# Shaping an Antibody Against a Sigma Factor

The starting design is an antibody Fv directed at a sigma-70 family RNA polymerase sigma factor from Cyclobacteriaceae.

Target: MQDLQNSREFENPFSFSKDNGHLADDASIWNLFKSGNESAFIKIYESNFDRLYAYGLRITKDKDLVKDSIQDLFIELRKGRNNLGNTDNIKFYLFKCLKRKIIKESGKWYSNLEDINDNYFFSFNFSHEHHLINRQIDEEQVMKLDLAVKKLSPRKKEVIYYFFYEGLSYQQIQEIMGLENIKSARNLIYKALDFLREVLK

Starting design: VH: QVQLLESGGGLVQPGGSLRLSCAASGFTFSDYSMSWVRQAPGKGLEWVSGIRDIDDATYYADSVKGRFTISRDNSKNTLYLQMNSLRAEDTAVYYCARLEEDADGSNWLDYWGQGTLVTVSS VL: QSVLTQPPSASGTPGQRVTISCSGSSSNLELVKFSWYQQLPGTAPKLLIYKNNERPSGVPDRFSGSKSGTSASLAISGLQSEDEADYYCSAFDHFFWAEVFGGGTKLTVL

Predicted starting complex, target first:
């Protein structure tokens, strides 16, 4: 059978990481931090710094801006902890704070983030995200996928990263991307996947 | 009370065509994605086709792609499966099922019809 | 499907605990949540477990589900004669937008 007649000639290319062992305890750790527990604060900082730095570099190429934004974020969290809301997902909370801080510090305004033109940036290279690559697909298909991902709009790259790489829910994606509703997040994900399936056909 | 009722099954010769219907009630039909799942006699469940709620995008198993067409009419609360170029291996009970999803992206088939039998004799 | 593998049969006596395995071979199943369907003889399938371990209303708590890596397990404690049925595991594939079923396990209550 020719490649052109069967869209299922390759396996699902996405493979997920198992690095979220902290999600069940996040609410408890967050409440300890809010109550003044310094060991909880240090744990939050140490457990999340590298992840935040990598995430920030997807939004901007300015390494110093990312580092400064993370530092400012944690200083502000510590100083204002008595007034913080509750969370059961510390990673997601910190991602939201960091994204907002980086965008504000870069001098960009994103009040209407739908189809922001050339100024919107999101870096995601599928071949460099080893834990997303299904180990059962060959190098030719990895190259095709990488090229297809590069053709996605920045918003579609961002949503694929959140959903498949970070494991965010539709609601969390809606919140961090400023989408109108949960169905908009789901629609954006599936439109990105529909595009990828068509290119990889 | 959610109800799904399939109809349109019957005996048909190889190469023939048949249109299945699934009448839905007890919920807002247009809010849910829907699927067809079949089961050949003495065999397991096989997903056949699905249609998304938000954009009516359609999807098909490789075994039926190009021969079957899923569609829906929200004004009649009815899901359809047009089956063309039928083969003996399409002989099965065909179930209509509602796809439920959670905000975390999980999906499952929460309600099923009782099924309609399609027999393709050769 | 070749993606989800179940033993073709399982058996137990009333009151015992039985487990039914569901093994996935693809790494894309590591973060996917599983569902289970019960099919009593001569009837349509019915949702038994969703999101790995959640029970819909009306399903007794002697049915439980779990997941480890790309594999899922259904446990039935306090086995009863009415539990004699076929059991299917399932996972949804977001990339292909398709439900994937295991081959099914026929449970016999001795």
């Amino acid at each position: 059978m020719q490649d052109l007649q069967n869209s299922r000639e390759f396996e699902n290319p996405f493979s997920f990481s198992k690095d979220n062992g902290h999600l069940a305890d996040d609410a408890s750790i967050w409440n300890l931090f809010k109550s003044g527990n310094e060991s909880a604060f240090i744990k939050i900082y140490e457990s999340n710094f590298d992840r935040l730095y990598a995430y920030g570099l997807r939004i901007t190429k300015d390494k110093d801006l990312v580092k400064d934004s993370i530092q400012d974020l944690f200083i502000e969290l510590r100083k204002g902890r008595n007034n913080l809301g509750n969370t059961d997902n510390i990673k997601f909370y910190l991602f939201k704070c960091l994204k907002r801080k980086i965008i504000k510090e870069s001098g960009k305004w994103y009040s209407n983030l739908e189809d922001i033109n050339d100024n919107y940036f999101f870096s995601f290279n599928f071949s460099h995200e080893h834990h997303l690559i299904n180990r059962q697909i060959d190098e030719e298909q990895v190259m095709k996928l990488d090229l297809a991902v590069k053709k996605l709009s920045p918003r579609k790259k961002e949503v694929i990263y959140y959903f498949f790489y970070e494991g965010l829910s539709y609601q969390q994606i809606q919140e961090i991307m400023g989408l109108e509703n949960i169905k908009s997040a789901r629609n954006l994900i599936y439109k990105a996947l529909d595009f990828l399936r068509e290119v990889l056909k | 009370q959610v109800q799904l009722l399939e109809s349109g099954g019957g005996l048909v010769q190889p190469g023939g065509s048949l249109r299945l219907s699934c009448a839905a009630s007890g919920f807002t039909f247009s809010d849910y994605s829907m699927s067809w799942v079949r089961q050949a006699p003495g065999k397991g469940l096989e997903w056949v086709s699905g249609i998304r709620d938000i954009d009516d995008a359609t999807y098909y198993a490789d075994s039926v792609k190009g021969r079957f067409t899923i569609s829906r009419d929200n004004s009649k609360n009815t899901l359809y499966l047009q089956m063309n170029s039928l083969r003996a291996e399409d002989t099965a009970v065909y179930y209509c099922a509602r796809l439920e999803e959670d905000a975390d992206g999980s999906n499952w088939l929460d309600y099923w019809g009782q099924g309609t039998l399609v027999t393709v004799s050769s | 499907q070749s993606v989800l593998t179940q033993p073709p049969s399982a058996s137990g006596t009333p009151g015992q605990r039985v487990t039914i395995s569901c093994s996935g071979s693809s790494s894309n199943l590591e973060l996917v949540k599983f569902s289970w369907y019960q099919q009593l003889p001569g009837t349509a399938p019915k949702l038994l477990i969703y999101k790995n371990n959640e029970r819909p209303s009306g399903v007794p708590d002697r049915f439980s589900g779990s997941k480890s890596g790309t594999s899922a397990s259904l446990a039935i404690s306090g086995l009863q004669s009415e539990d004699e049925a076929d059991y299917y595991c399932s996972a949804f594939d977001h990339f292909f937008w398709a439900e994937v079923f295991g081959g099914g396990t026929k449970l016999t209550v001795l």

All structures and effects on binding here come from computation, not experiment. Residues are numbered sequentially along each chain.

The heavy chain meets a helical surface of the target, forming salt bridges with Arg186 and Asp194. The light chain spans the target's Asn12–Phe16 loop and helical residues including Tyr190 and Arg197. Each variant is compared with the working design, the best so far.

## 1. Light-chain F92Y

In silico, F92Y in CDR-L3 lowers affinity. Phe92 only grazes target Tyr190, and the tyrosine variant has no reliable pose. The added hydroxyl may be hard to accommodate, but the contacts cannot show why.

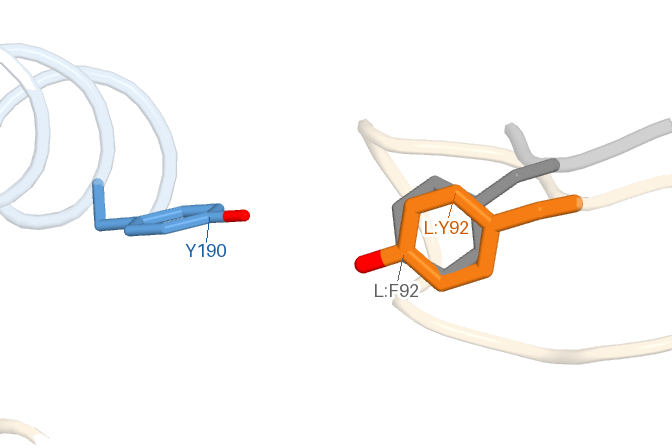
Light-chain F92Y beside target Tyr190, with the old side chain gray, the new one orange and target residues blue. Each close-up shows one of several predicted models, with close polar atoms joined by dashes; only those that persist from model to model count as bonds in the text.

## 2. Light-chain F95L

With F95L in CDR-L3, predicted binding is about unchanged. Phe95 lies against target Asn12–Phe14, Arg197 and Leu200, whereas leucine meets Leu193 in a shifted pose. New contacts elsewhere, including target His131 and Tyr165, may offset the lost ring.

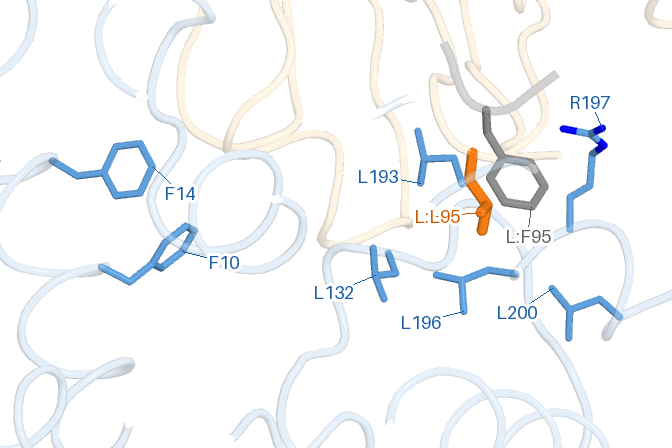
Light-chain F95L with target residues including Phe14, Leu193 and Arg197.

## 3. Light-chain W97N

Put simply, W97N in CDR-L3 makes the modelled binder stick far less tightly. Trp97 rests on target Tyr190; with asparagine, no dependable pose emerges. A small polar amide probably cannot replace an aromatic face.

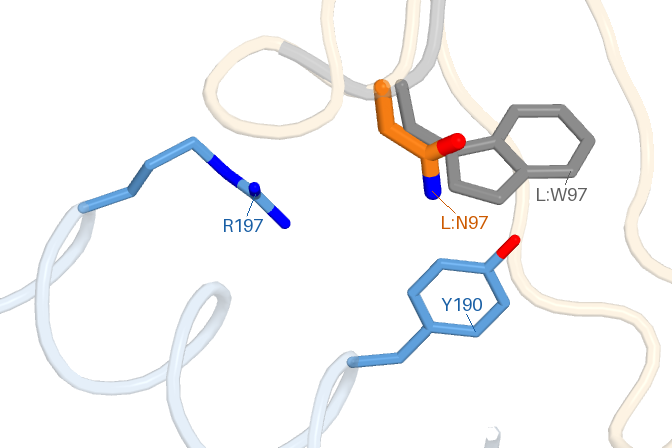
Light-chain W97N with target Tyr190 and Arg197.

## 4. Light-chain F95W

Computed affinity improves greatly with F95W. Tryptophan keeps phenylalanine's partners on the target and adds Phe10, Leu193 and Leu196. It also hydrogen-bonds to the backbone of target Phe10 and, through its own backbone, to Arg197. The larger ring, with its NH donor, seems to fill the space between loop and helix better. This becomes the working design.

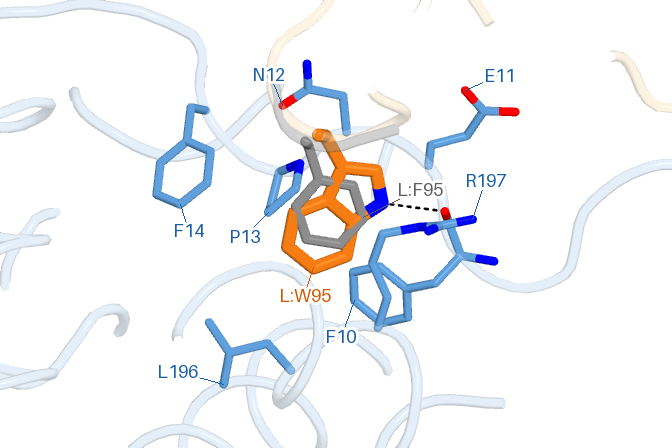
Light-chain F95W with target Phe10–Phe14, Leu196 and Arg197.

## 5. Light-chain N28F

If N28F is introduced in CDR-L1, the prediction is tighter binding. Both side chains lie against target Asn12, and hydrogen bonds to target Glu11 and Tyr190 disappear elsewhere, so the contacts do not explain the gain. The mutation is carried forward.

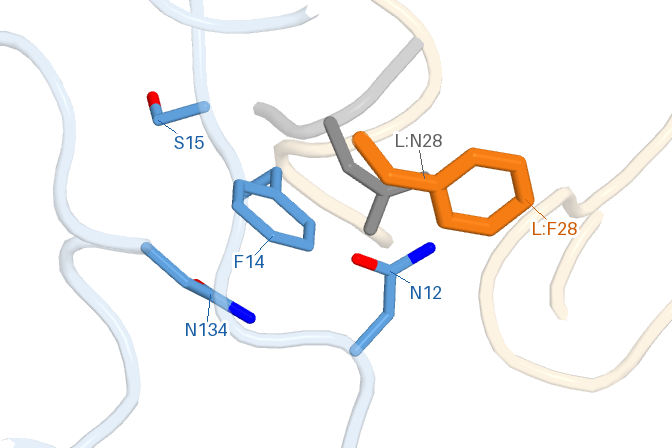
Light-chain N28F with target Asn12, Phe14, Ser15 and Asn134.

## 6. Heavy-chain D53Q

D53Q in CDR-H2 is expected to loosen the binder's grip. In the working design, Asp53 forms salt bridges with target Lys183 and Arg186, which neutral glutamine merely brushes. This basic patch apparently calls for a negative charge.

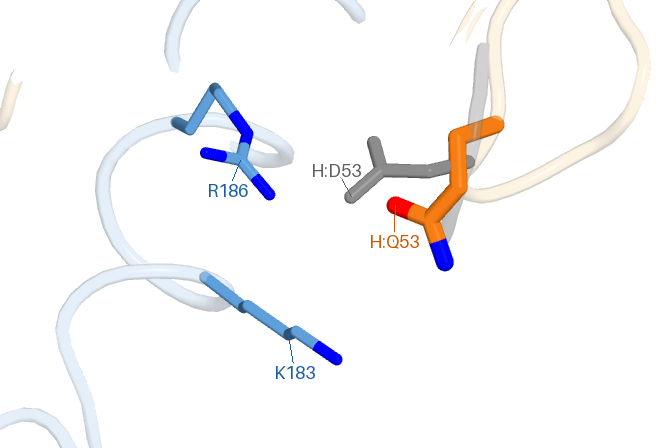
Heavy-chain D53Q with target Lys183 and Arg186.

## 7. Light-chain W95F

In silico, affinity declines with the reversion W95F. The pose shifts, and phenylalanine gives up target Leu196, Leu200 and the hydrogen bond to the Phe10 backbone. Tryptophan's size and donor evidently still matter with light-chain Phe28 present.

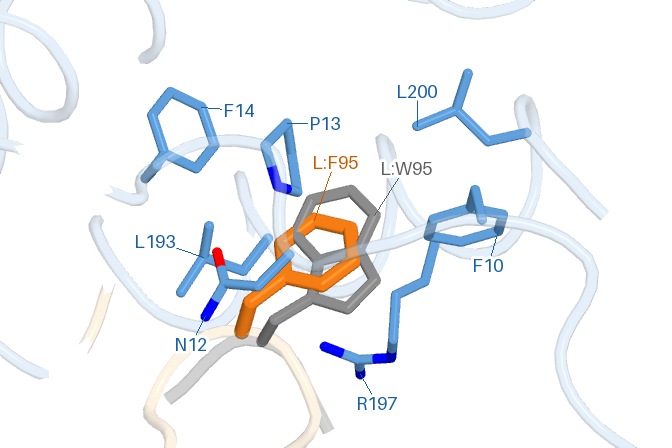
Light-chain W95F with target residues including Phe10, Leu193 and Leu200.

## 8. Heavy-chain E101D + light-chain W97Y

For E101D + W97Y, in CDR-H3 and CDR-L3 respectively, the computed verdict is improvement. The shorter acid keeps its salt bridge with target Arg186 but no longer lies against Tyr170. Tyrosine preserves the aromatic contact with target Tyr190, against which light-chain Phe92 now also settles. Neither mutation is tested alone, so they share the credit, and both enter the working design.

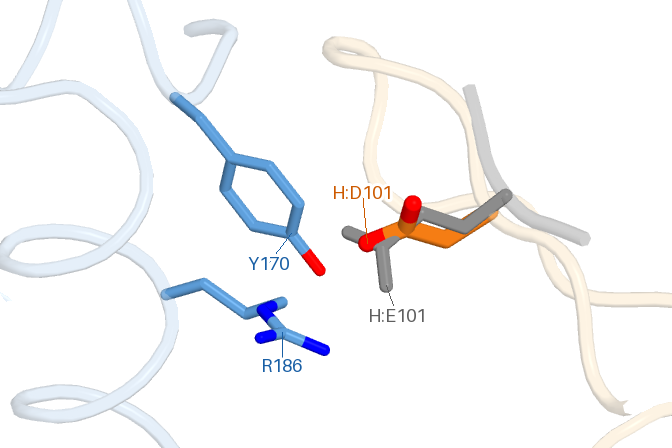
Heavy-chain E101D with target Tyr170 and Arg186.

## 9. Light-chain F92T

F92T makes the modelled binder hold the target much less tightly. Threonine has no lasting contact where phenylalanine met target Tyr190, and light-chain Leu31 loses target Phe14 and Ser15. Since tyrosine also fares worse, this position seems to need a large, wholly nonpolar ring.

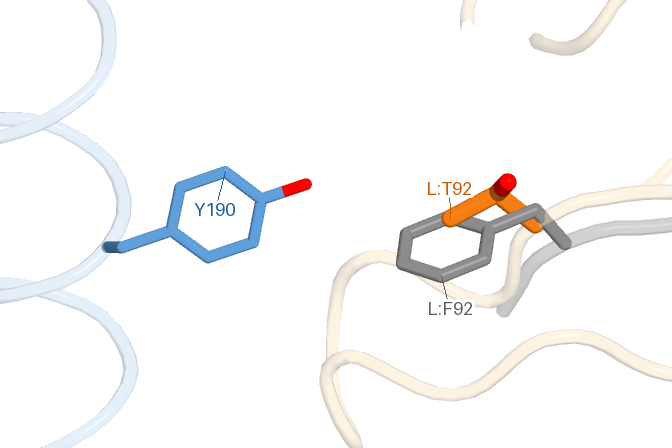
Light-chain F92T with target Tyr190.

## 10. Light-chain F96G

Predicted affinity falls with F96G in CDR-L3. Phe96 leans on target Glu9, while glycine makes no stable contact. Light-chain Phe92 and Asp93 also lose packing, suggesting that glycine's flexibility unsettles the loop.

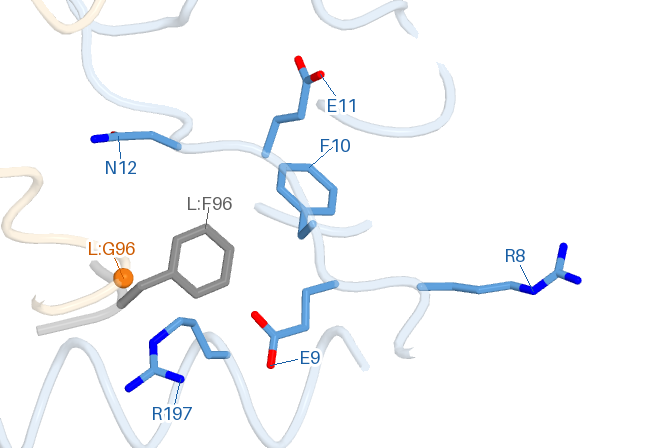
Light-chain F96G with target Arg8–Asn12 and Arg197.

## 11. Heavy-chain D53E

If D53E is introduced, binding is expected to stay about the same. Glutamate keeps the salt bridge to target Arg186 but not to Lys183, while heavy-chain Asn107 and light-chain Tyr97 gain hydrogen bonds to Arg186. Set beside glutamine, this suggests that charge matters more than length. The working design keeps aspartate.

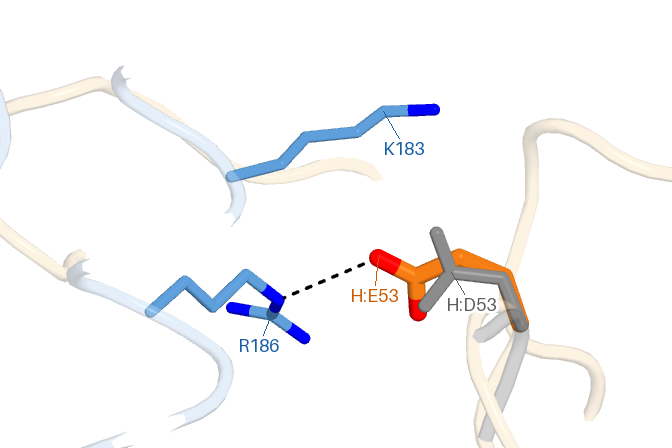
Heavy-chain D53E with target Lys183 and Arg186.

## 12. Heavy-chain A103Q

With A103Q in CDR-H3, the modelled binder sticks much as before. The backbone-to-backbone hydrogen bond with target Tyr170 survives, as befits a bond that needs no side chain. Glutamine also reaches target Ile182 and hydrogen-bonds to the Gln171 backbone, yet these additions bring no clear benefit.

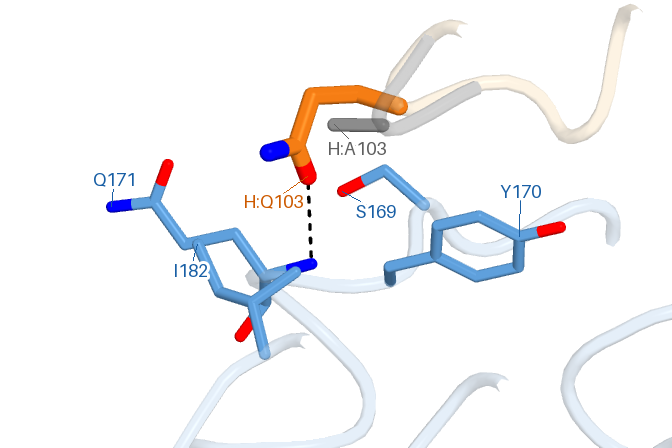
Heavy-chain A103Q with target Ser169–Gln171 and Ile182.

## 13. Light-chain D93L

In silico, affinity drops sharply with D93L in CDR-L3. Asp93 hydrogen-bonds to target Asn12; leucine cannot, and only skims target Leu4. The pose shifts, and light-chain Trp95 loses its bond to the target Phe10 backbone. The aspartate probably helps hold the target loop in register.

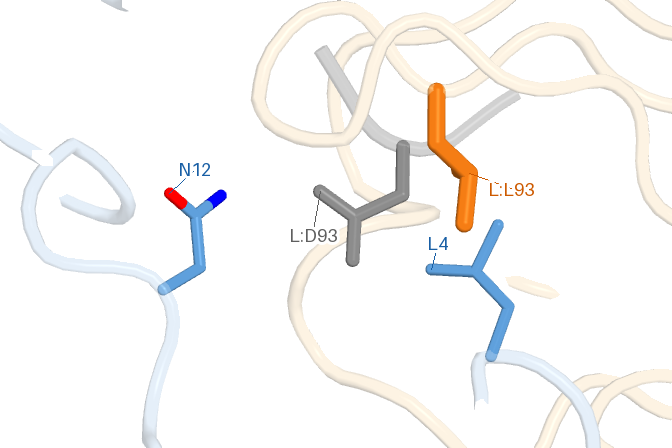
Light-chain D93L with target Leu4 and Asn12.

## 14. Light-chain S27M

For S27M in CDR-L1, the forecast is essentially no change in binding. Serine touches target Ser15, whereas the longer methionine reaches Asn134 and Gln136. One peripheral contact appears to be about as useful as another.

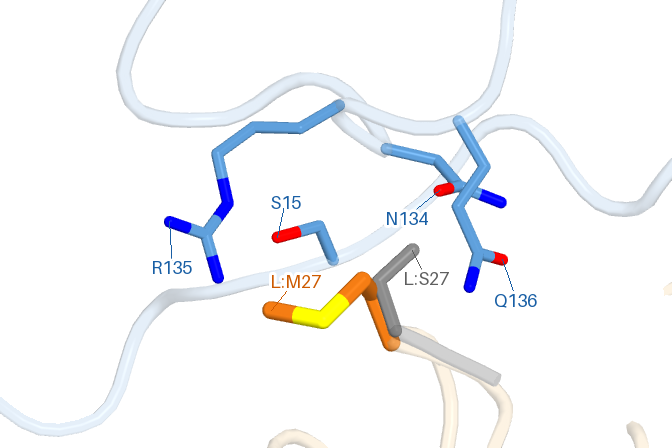
Light-chain S27M with target Ser15 and Asn134–Gln136.

## 15. Heavy-chain Y59Q + light-chain W95A

Y59Q + W95A, in CDR-H2 and CDR-L3, leaves the binder with a far weaker predicted hold. Heavy-chain Tyr59 hydrogen-bonds to target Asp194, and light-chain Trp95 bridges the target's loop and helix. Without them, no convincing pose is found. Alanine plausibly leaves a cavity, but the two effects cannot be separated.

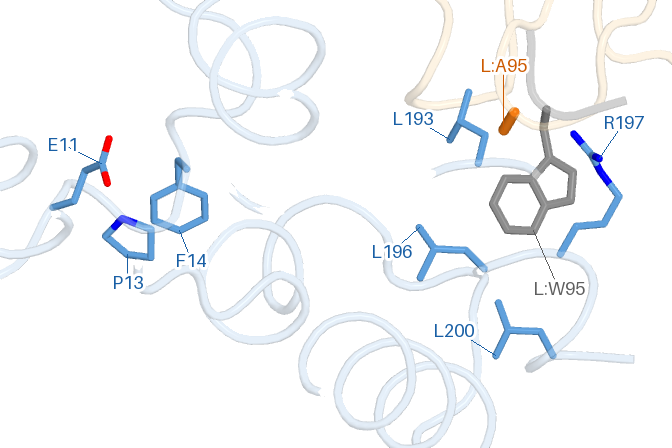
Light-chain W95A with target residues including Pro13, Phe14, Leu196 and Arg197.

## What the target wants

The best design carries heavy-chain E101D and light-chain N28F + F95W + W97Y. Its interface is modelled with confidence, and its predicted binding is far better than at the start.

Final design: VH: QVQLLESGGGLVQPGGSLRLSCAASGFTFSDYSMSWVRQAPGKGLEWVSGIRDIDDATYYADSVKGRFTISRDNSKNTLYLQMNSLRAEDTAVYYCARLEDDADGSNWLDYWGQGTLVTVSS VL: QSVLTQPPSASGTPGQRVTISCSGSSSFLELVKFSWYQQLPGTAPKLLIYKNNERPSGVPDRFSGSKSGTSASLAISGLQSEDEADYYCSAFDHWFYAEVFGGGTKLTVL

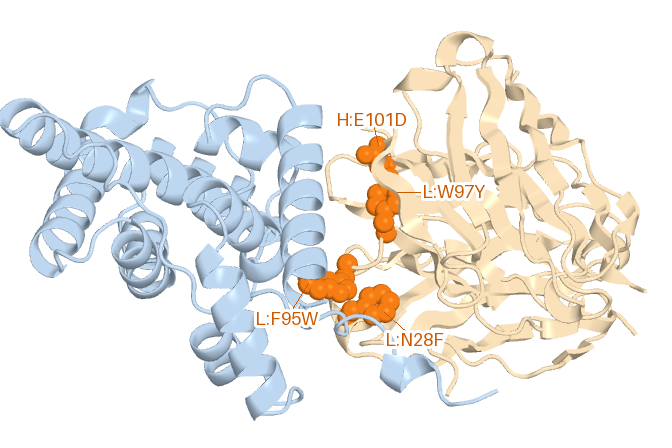
The final complex, with the target pale blue, the binder pale orange and side chains that differ from the start as orange spheres.

The predictions favor an aromatic-rich CDR-L3. Light-chain position 95 does best with tryptophan, set between the target's Phe10–Phe14 loop and its Leu193–Leu200 helical stretch. Target Tyr190 suits phenylalanine at light-chain 92 and an aromatic ring at 97. Light-chain Asp93 and Phe28 are favored beside target Asn12, and Phe96 beside target Glu9.

On the heavy chain, the predictions favor an acid at 53 facing target Lys183 and Arg186. The best design also pairs heavy-chain Asp101 with target Arg186, and heavy-chain Arg52 and Tyr59 with target Asp194. Heavy-chain 103 and light-chain 27 tolerate the longer side chains tried.

The models argue against neutralizing heavy-chain Asp53, making light-chain Asp93 hydrophobic, adding a hydroxyl to light-chain Phe92, or trading the CDR-L3 rings for small or polar residues.